# Designing a minibinder against the thioesterase PaaI

How does a small protein grip a surface that offers so little to hold? This site on the bacterial hydroxyphenylacetyl-CoA thioesterase PaaI includes a helix rich in alanine, a strand mixing greasy and charged residues, and a loop near the chain's end. A binder must cover the nonpolar parts while accommodating the charges beside them.

Target sequence: MGNDAMNELPSPTVLGAAMYAVDTAARGFGVKLEVLERGRAEATMLVRPDMLNGLGVCHGAYLFALADTTFAYACNSYNRVSFAQAAQIHFVQAGRAGETLRASAVERSLRGRAGVYDVEVRNPAGGLVALFRGESVATDRELLAAVAPK

Starting binder, 70 residues: NLNEKAKELLESFPDSNEFVAKAILRKIDNGEGFTEEDVKDVIKILSLNIARFKEFLEEIKEEEEEEEEQ

Predicted starting complex, target first:
């Protein structure tokens, strides 16, 4: 009893689909969820011309949006509504128009309600564009119930 | 307005189905097979999509009733 409570959780496939269906911000950014597993997520975003800053490269706000979204899916992969408590990003190199950037979020720690996740954003050549660390806090609310239709 | 809500619903519907399909196809390609649990996951996602369209249908009916009362 209780020795594998994660086997009774909705699958990451169900959670990912349910969250993404109501995620108007991700669709607005053009962020596409590709993979969701417990504590792990991958998403992509095409760098559109309207995302470029005055220097002609992808605005850091969009790099943050991609990384933060991917982190949100990873930390919500246990069917507990979870919020970002803190986040930081390091911009390593430019994202460029026409590139589809890929973010990969990986859980580094989950202790009780507090989680730490690292996200790497890479360009199509495999070059590192940004590094992100998110700190999450889980609540007692069930995620599937919170995002599912009535 | 209803047209904007309809666009959001129609845009999200293909993406959620694609995500589920890709997740299961990766399992098959990796030799993990197609299982009863995979079928239940697909059924669950389809049920959620049906529920979203049913909610939208009720919104349409409510708007039509309000217009008729004016």
């Amino acid at each position: 009893m209780g020795n594998d409570a994660m086997n009774e959780l909705p699958s990451p496939t169900v959670l990912g689909a349910a969250m993404y269906a109501v995620d108007t911000a991700a669709r607005g950014f053009g962020v596409k969820l590709e993979v969701l597993e417990r504590g792990r997520a991958e998403a992509t975003m095409l760098v559109r011309p309207d995302m470029l800053n005055g220097l002609g490269v992808c605005h850091g706000a969009y790099l943050f949006a991609l990384a933060d979204t991917t982190f949100a899916y990873a930390c919500n992969s246990y069917n507990r509504v979870s919020f970002a408590q803190a986040a930081q990003i390091h911009f390593v190199q430019a994202g460029r128009a026409g590139e589809t950037l890929r973010a990969s979020a990986v859980e580094r720690s989950l202790r009780g309600r507090a989680g730490v996740y690292d996200v790497e954003v890479r360009n199509p050549a495999g070059g590192l564009v940004a590094l992100f660390r998110g700190e999450s806090v889980a609540t007692d609310r069930e995620l599937l119930a919170a995002v599912a239709p009535k | 307005n209803l047209n904007e809500k309809a666009k959001e619903l129609l845009e999200s519907f293909p993406d959620s189905n694609e995500f589920v399909a890709k997740a299961i196809l990766r399992k098959i390609d990796n030799g993990e097979g197609f299982t009863e649990e995979d079928v239940k996951d697909v059924i669950k996602i389809l049920s959620l999509n049906i529920a979203r369209f049913k909610e939208f249908l009720e919104e349409i009916k409510e708007e039509e009733e309000e217009e008729e009362e004016q």

All structures and shifts in binding here come from computation, not experiment.

The starting binder presents two helices. In helix 1, F19 lies between the target's helix (T13, G16, A17) and strand (L33 to L36). Helix 2 runs from target V14 toward P149. Each trial changes the binder and is compared with the parent, the best design so far.

## Trial 1

What does S12E/F19G/A51W, spread across both helices, do?

Result: Predicted affinity decreases, and the parent stays. The variant cannot be placed reliably, so its contacts are unknown. Glycine removes the ring bridging the target's helix and strand, a plausible cause, although added bulk near target A21 and P149 could also matter.

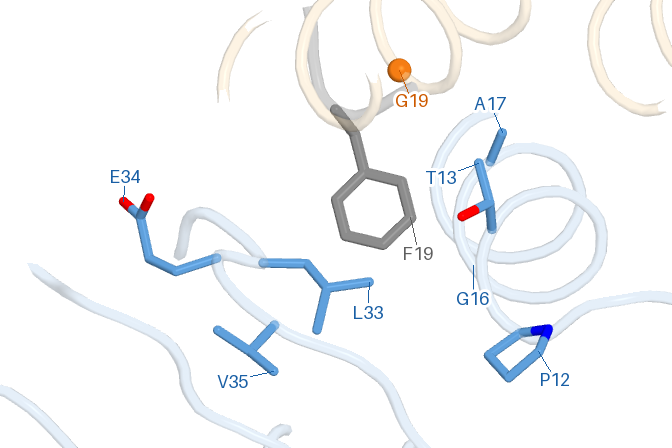
F19G near target T13, G16, A17 and L33 to V35, with the old side chain gray, the new one orange and target residues blue. Dashes in these pictures mark polar contacts in a single prediction; a bond that most other predictions lack is treated as absent in the text.

## Trial 2

How does S16V/R26M/E55G fare?

Result: The combination is expected to help and becomes the parent. Binder S16 only grazed target A17 and A21, whereas valine rests against both and reaches Y20. Binder I45 also gains target T13. Meanwhile, M26 and G55 give up hydrogen bonds to the target backbone at E34 and K150. Better nonpolar coverage probably outweighs those losses, though the changes are not separated.

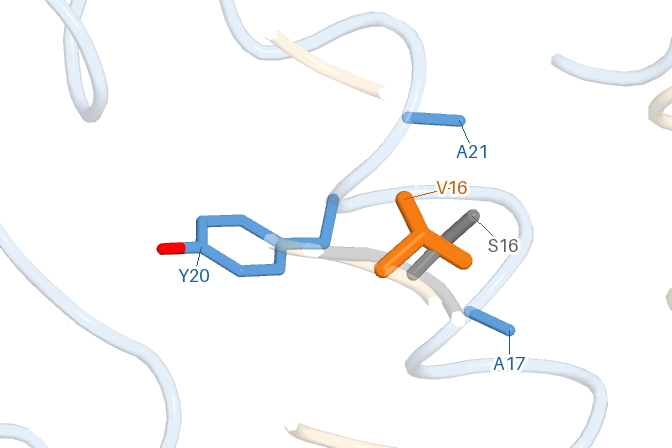
S16V beside target A17, Y20 and A21.

## Trial 3

What about V16A alone, in helix 1?

Result: Predicted affinity decreases sharply, so valine stays. No dependable binding arrangement emerges. Alanine lacks the two methyl branches of valine, and probably cannot fill the space over target A17, Y20 and A21.

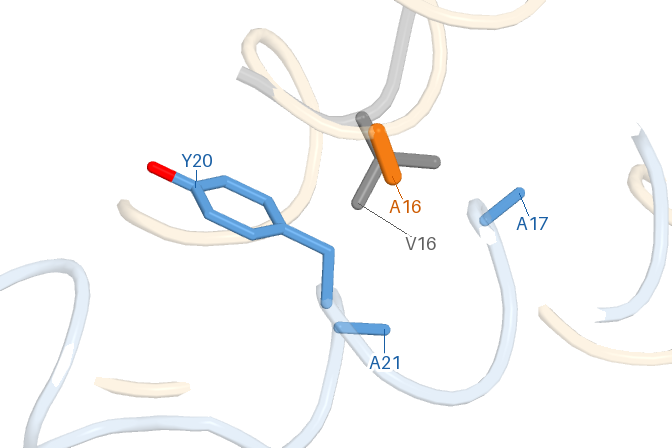
V16A with target A17, Y20 and A21.

## Trial 4

Is V16S/K44I a good trade?

Result: It is expected to hurt and is dropped. The variant's placement is uncertain. Serine puts a hydroxyl back on a nonpolar patch, perhaps surrendering what valine gained. The effect of isoleucine, replacing a lysine that lay against target V14, cannot be isolated.

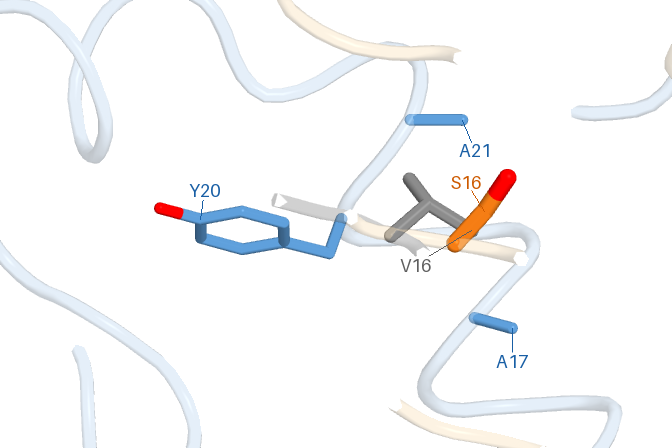
V16S facing target A17, Y20 and A21.

## Trial 5

What follows from I45Q in helix 2?

Result: Predicted affinity decreases, and isoleucine is retained. Binder I45 covered target T13, V14 and A17, while the variant has no trustworthy fit. Burying glutamine's amide there probably costs hydrogen bonds to water that this patch cannot replace.

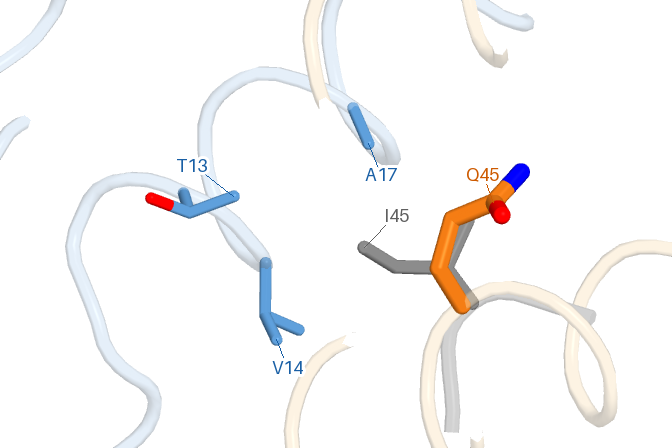
I45Q near target T13, V14 and A17.

## Trial 6

How does helix 1 respond to E8D/K22E/A23V?

Result: These changes are expected to hurt, leaving the parent in place. Without a reliable model, we can reason only from old contacts. Binder K22 formed a salt bridge with target E34, which glutamate would likely repel. Aspartate also shortens the reach toward target T24, and valine adds bulk near target T13.

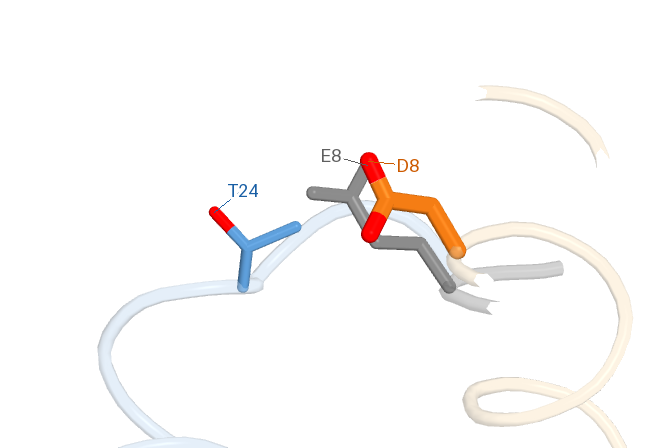
E8D beside target T24.

## Trial 7

Where does F19Y/K22N/R52V lead?

Result: Predicted affinity decreases, so none is kept. How this variant sits is unresolved. Tyrosine adds a hydroxyl to a closely surrounded ring, and asparagine lacks the charge to pair with target E34. Valine cannot reproduce binder R52's hydrogen bond to the target A18 backbone. Any of these might contribute.

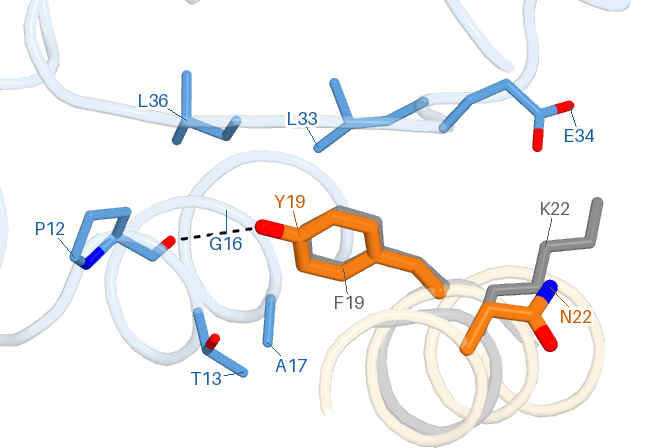
F19Y and K22N among target T13, G16, A17, L33, E34 and L36.

## Trial 8

What is the effect of S12N/F19T/V20T, all in helix 1?

Result: The set is expected to hurt badly and is discarded. No convincing complex is modelled. Threonine is much smaller than phenylalanine, and both threonines bring hydroxyls where hydrocarbon met target T13. Lost nonpolar surface is a likely explanation, with an unknown share from asparagine near target A21 and R27.

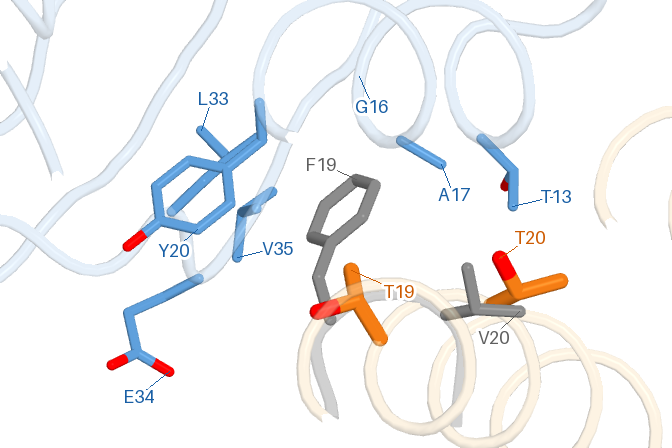
F19T and V20T near target T13, G16, A17, Y20 and L33 to V35.

## Trial 9

And E11K/V16A/I45V?

Result: Predicted affinity decreases, and the parent stands. The binder's position is again unclear. Two side chains that shared target A17 shrink, while lysine brings positive charge near target R27. The loss is milder than for V16A alone, which the contacts do not explain.

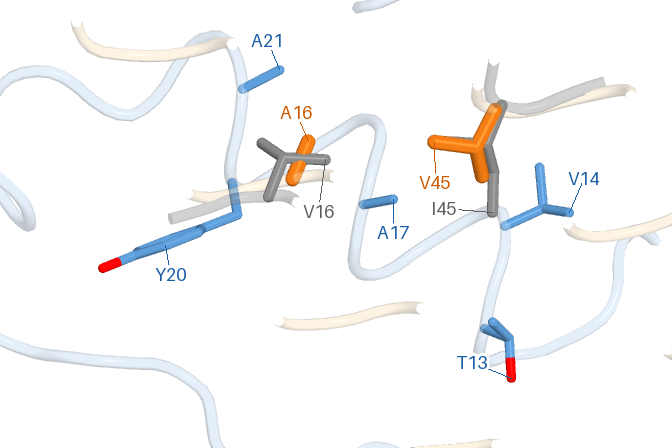
I45V and V16A with target T13, V14, A17, Y20 and A21.

## Trial 10

What happens with K22M/A51P/R52Q?

Result: Predicted affinity decreases steeply, and all three are set aside. The variant finds no well-supported placement. Methionine cannot form the salt bridge to target E34. Proline lacks a backbone NH and may distort helix 2 where binder residues 51 and 52 met target P149.

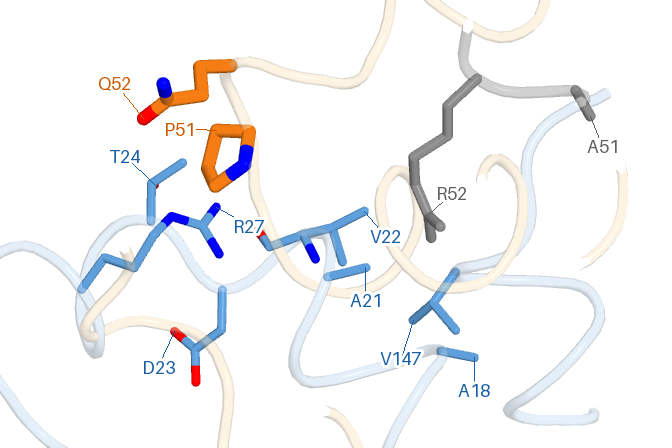
R52Q and A51P, laid onto the parent's pose, near target A18, A21, T24, R27 and V147.

## Trial 11

How does D15E/F19M compare with the parent?

Result: The pair is expected to hurt and is not adopted. Binder E15 gains a hydrogen bond to target Y20 and a salt bridge to target K32, but binder E18 loses its own bridge to that lysine. Methionine touches target A17, Y20 and L33, abandoning the ring's contacts with T13, G16 and E34 to L36. A flexible chain seems to fill this space less well than a flat ring.

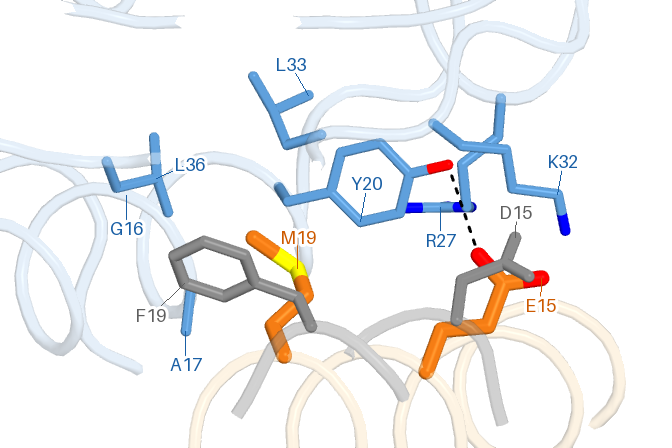
F19M and D15E among target G16, A17, Y20, R27, K32, L33 and L36.

## Trial 12

What about M26R/K44T, one change per helix?

Result: Predicted affinity increases, giving a new parent. Methionine made no lasting contact, whereas the restored arginine donates a hydrogen bond to the target E34 backbone. Threonine meets target V14, as lysine did. The recovered bond is the visible gain, though threonine may contribute.

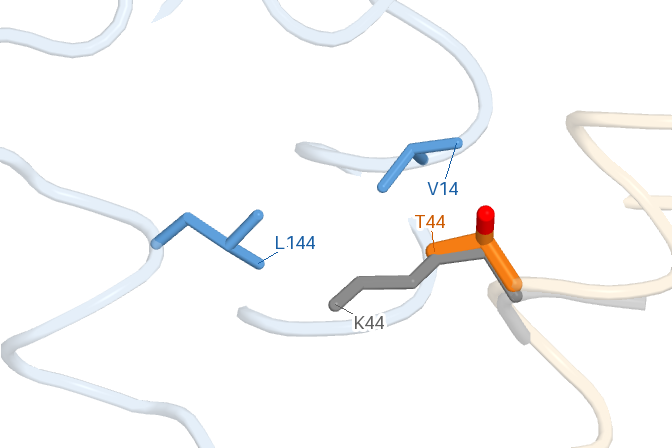
K44T near target V14 and L144.

## Trial 13

What comes of N30R/A51K/G55N?

Result: The trio is expected to help and is carried forward. Binder K51 keeps alanine's contact with target P149 and adds a hydrogen bond to the target K150 backbone. Lysine suits both jobs, having a hydrocarbon stem and a polar tip. Binder N55 only brushes that loop, and R30 stays clear of the target. The added bond may explain the gain, which comes despite binder K22 approaching the like-charged target K32.

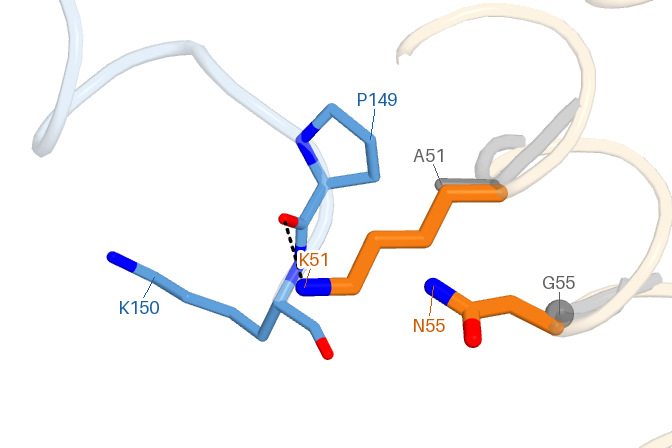
A51K and G55N beside target P149 and K150.

## Trial 14

How does E8R/D15N/V16L perform in helix 1?

Result: Predicted affinity decreases greatly, so the parent remains. Leucine keeps target A17 and A21 but loses Y20. Binder N15 hydrogen-bonds to that tyrosine and touches target K32, while R8 still meets target T24. These modest shifts do not readily explain the size of the loss. Removing two negative charges and adding a positive one near target R27 may matter, as may leucine's shape.

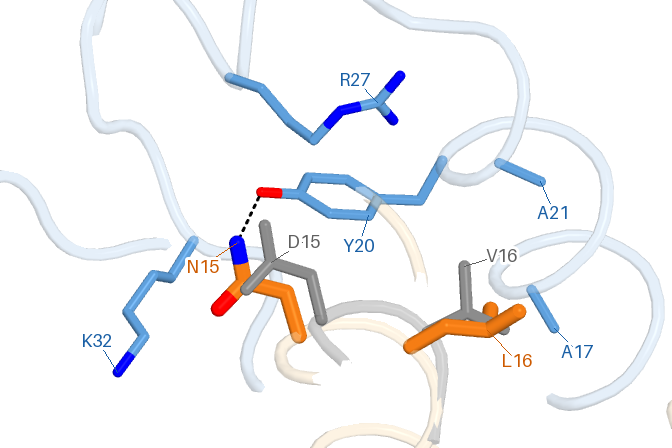
V16L and D15N with target A17, Y20, A21, R27 and K32.

## Trial 15

What do the two aromatic changes R26Y/N55W bring?

Result: They are expected to hurt considerably and are rejected. Neither ring settles against the target. The hydrogen bonds from binder R26 to target E34 and from binder K51 to target K150 both disappear. Binder L48 gains target A18, apparently too little compensation.

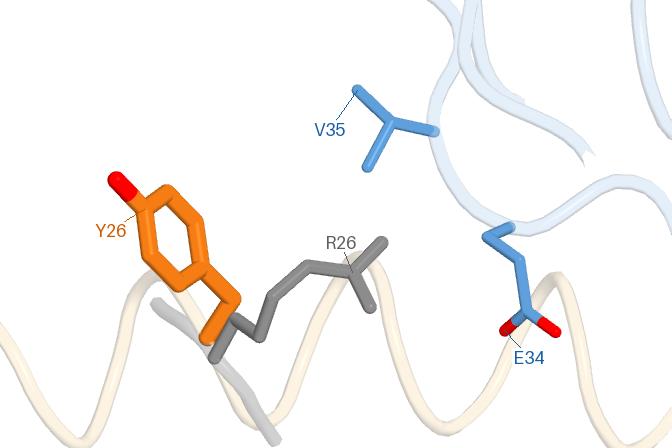
R26Y near target E34 and V35.

## Trial 16

Does P14K in helix 1 make a difference?

Result: Predicted affinity increases, and the change is kept. Neither proline nor lysine holds any persistent contact with the target, but their neighbors adjust. Binder S12 gains a hydrogen bond to the target A21 backbone, and binder D15 a salt bridge to target R27, while V16 loses target Y20. Removing proline plausibly lets the helix sit better.

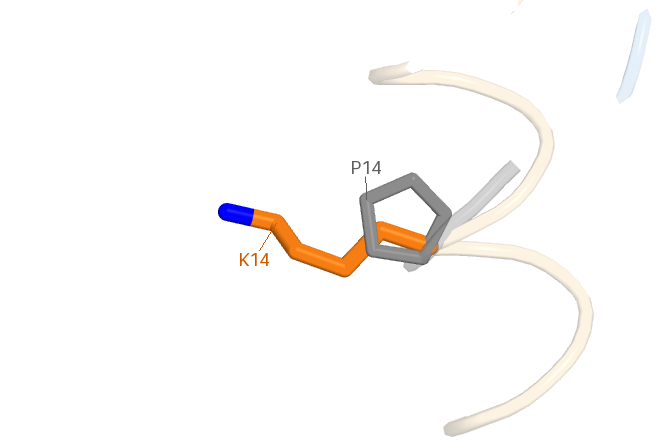
P14K, with no target residue close enough to be drawn.

## The final design

The best design overall comes from trial 16 and differs from the start by P14K/S16V/N30R/K44T/A51K/E55N. Its predicted affinity is far higher, and its interface is modelled with confidence.

Final sequence: NLNEKAKELLESFKDVNEFVAKAILRKIDRGEGFTEEDVKDVITILSLNIKRFKNFLEEIKEEEEEEEEQ

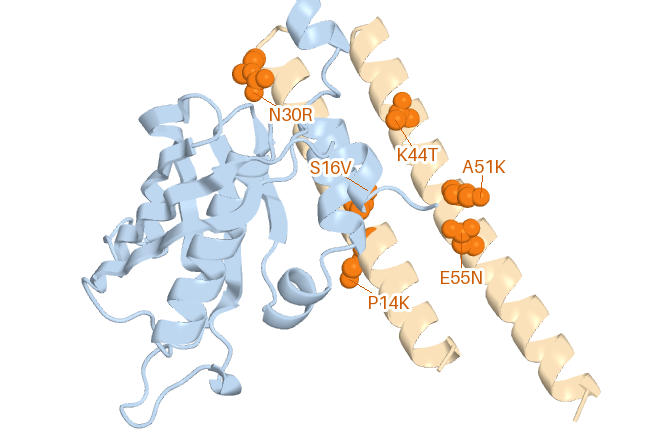
The final complex, with the target pale blue, the binder pale orange and side chains that differ from the start as orange spheres.

## What this target wants

The predictions favor a nonpolar center: binder F19 between the target's helix and strand, V16 over target A17 and A21, and I45 across target T13, V14 and A17. Single changes support V16 and I45, while the case for F19 rests on its broad contacts and on combined changes.

Around that center, the favored design matches charges, with binder E8 and D15 at target R27, binder E18 at target K32, and binder K22 at target E34. Long donors, binder R26 and K51, reach the target backbone at E34 and K150, and binder L48, K51 and R52 cover target P149.

The predictions disfavor alanine at binder position 16, glutamine at 45 and proline at 14. More tentatively, they argue against replacing F19, removing the charge at 22, introducing proline at 51, or placing aromatic rings at 26 and 55.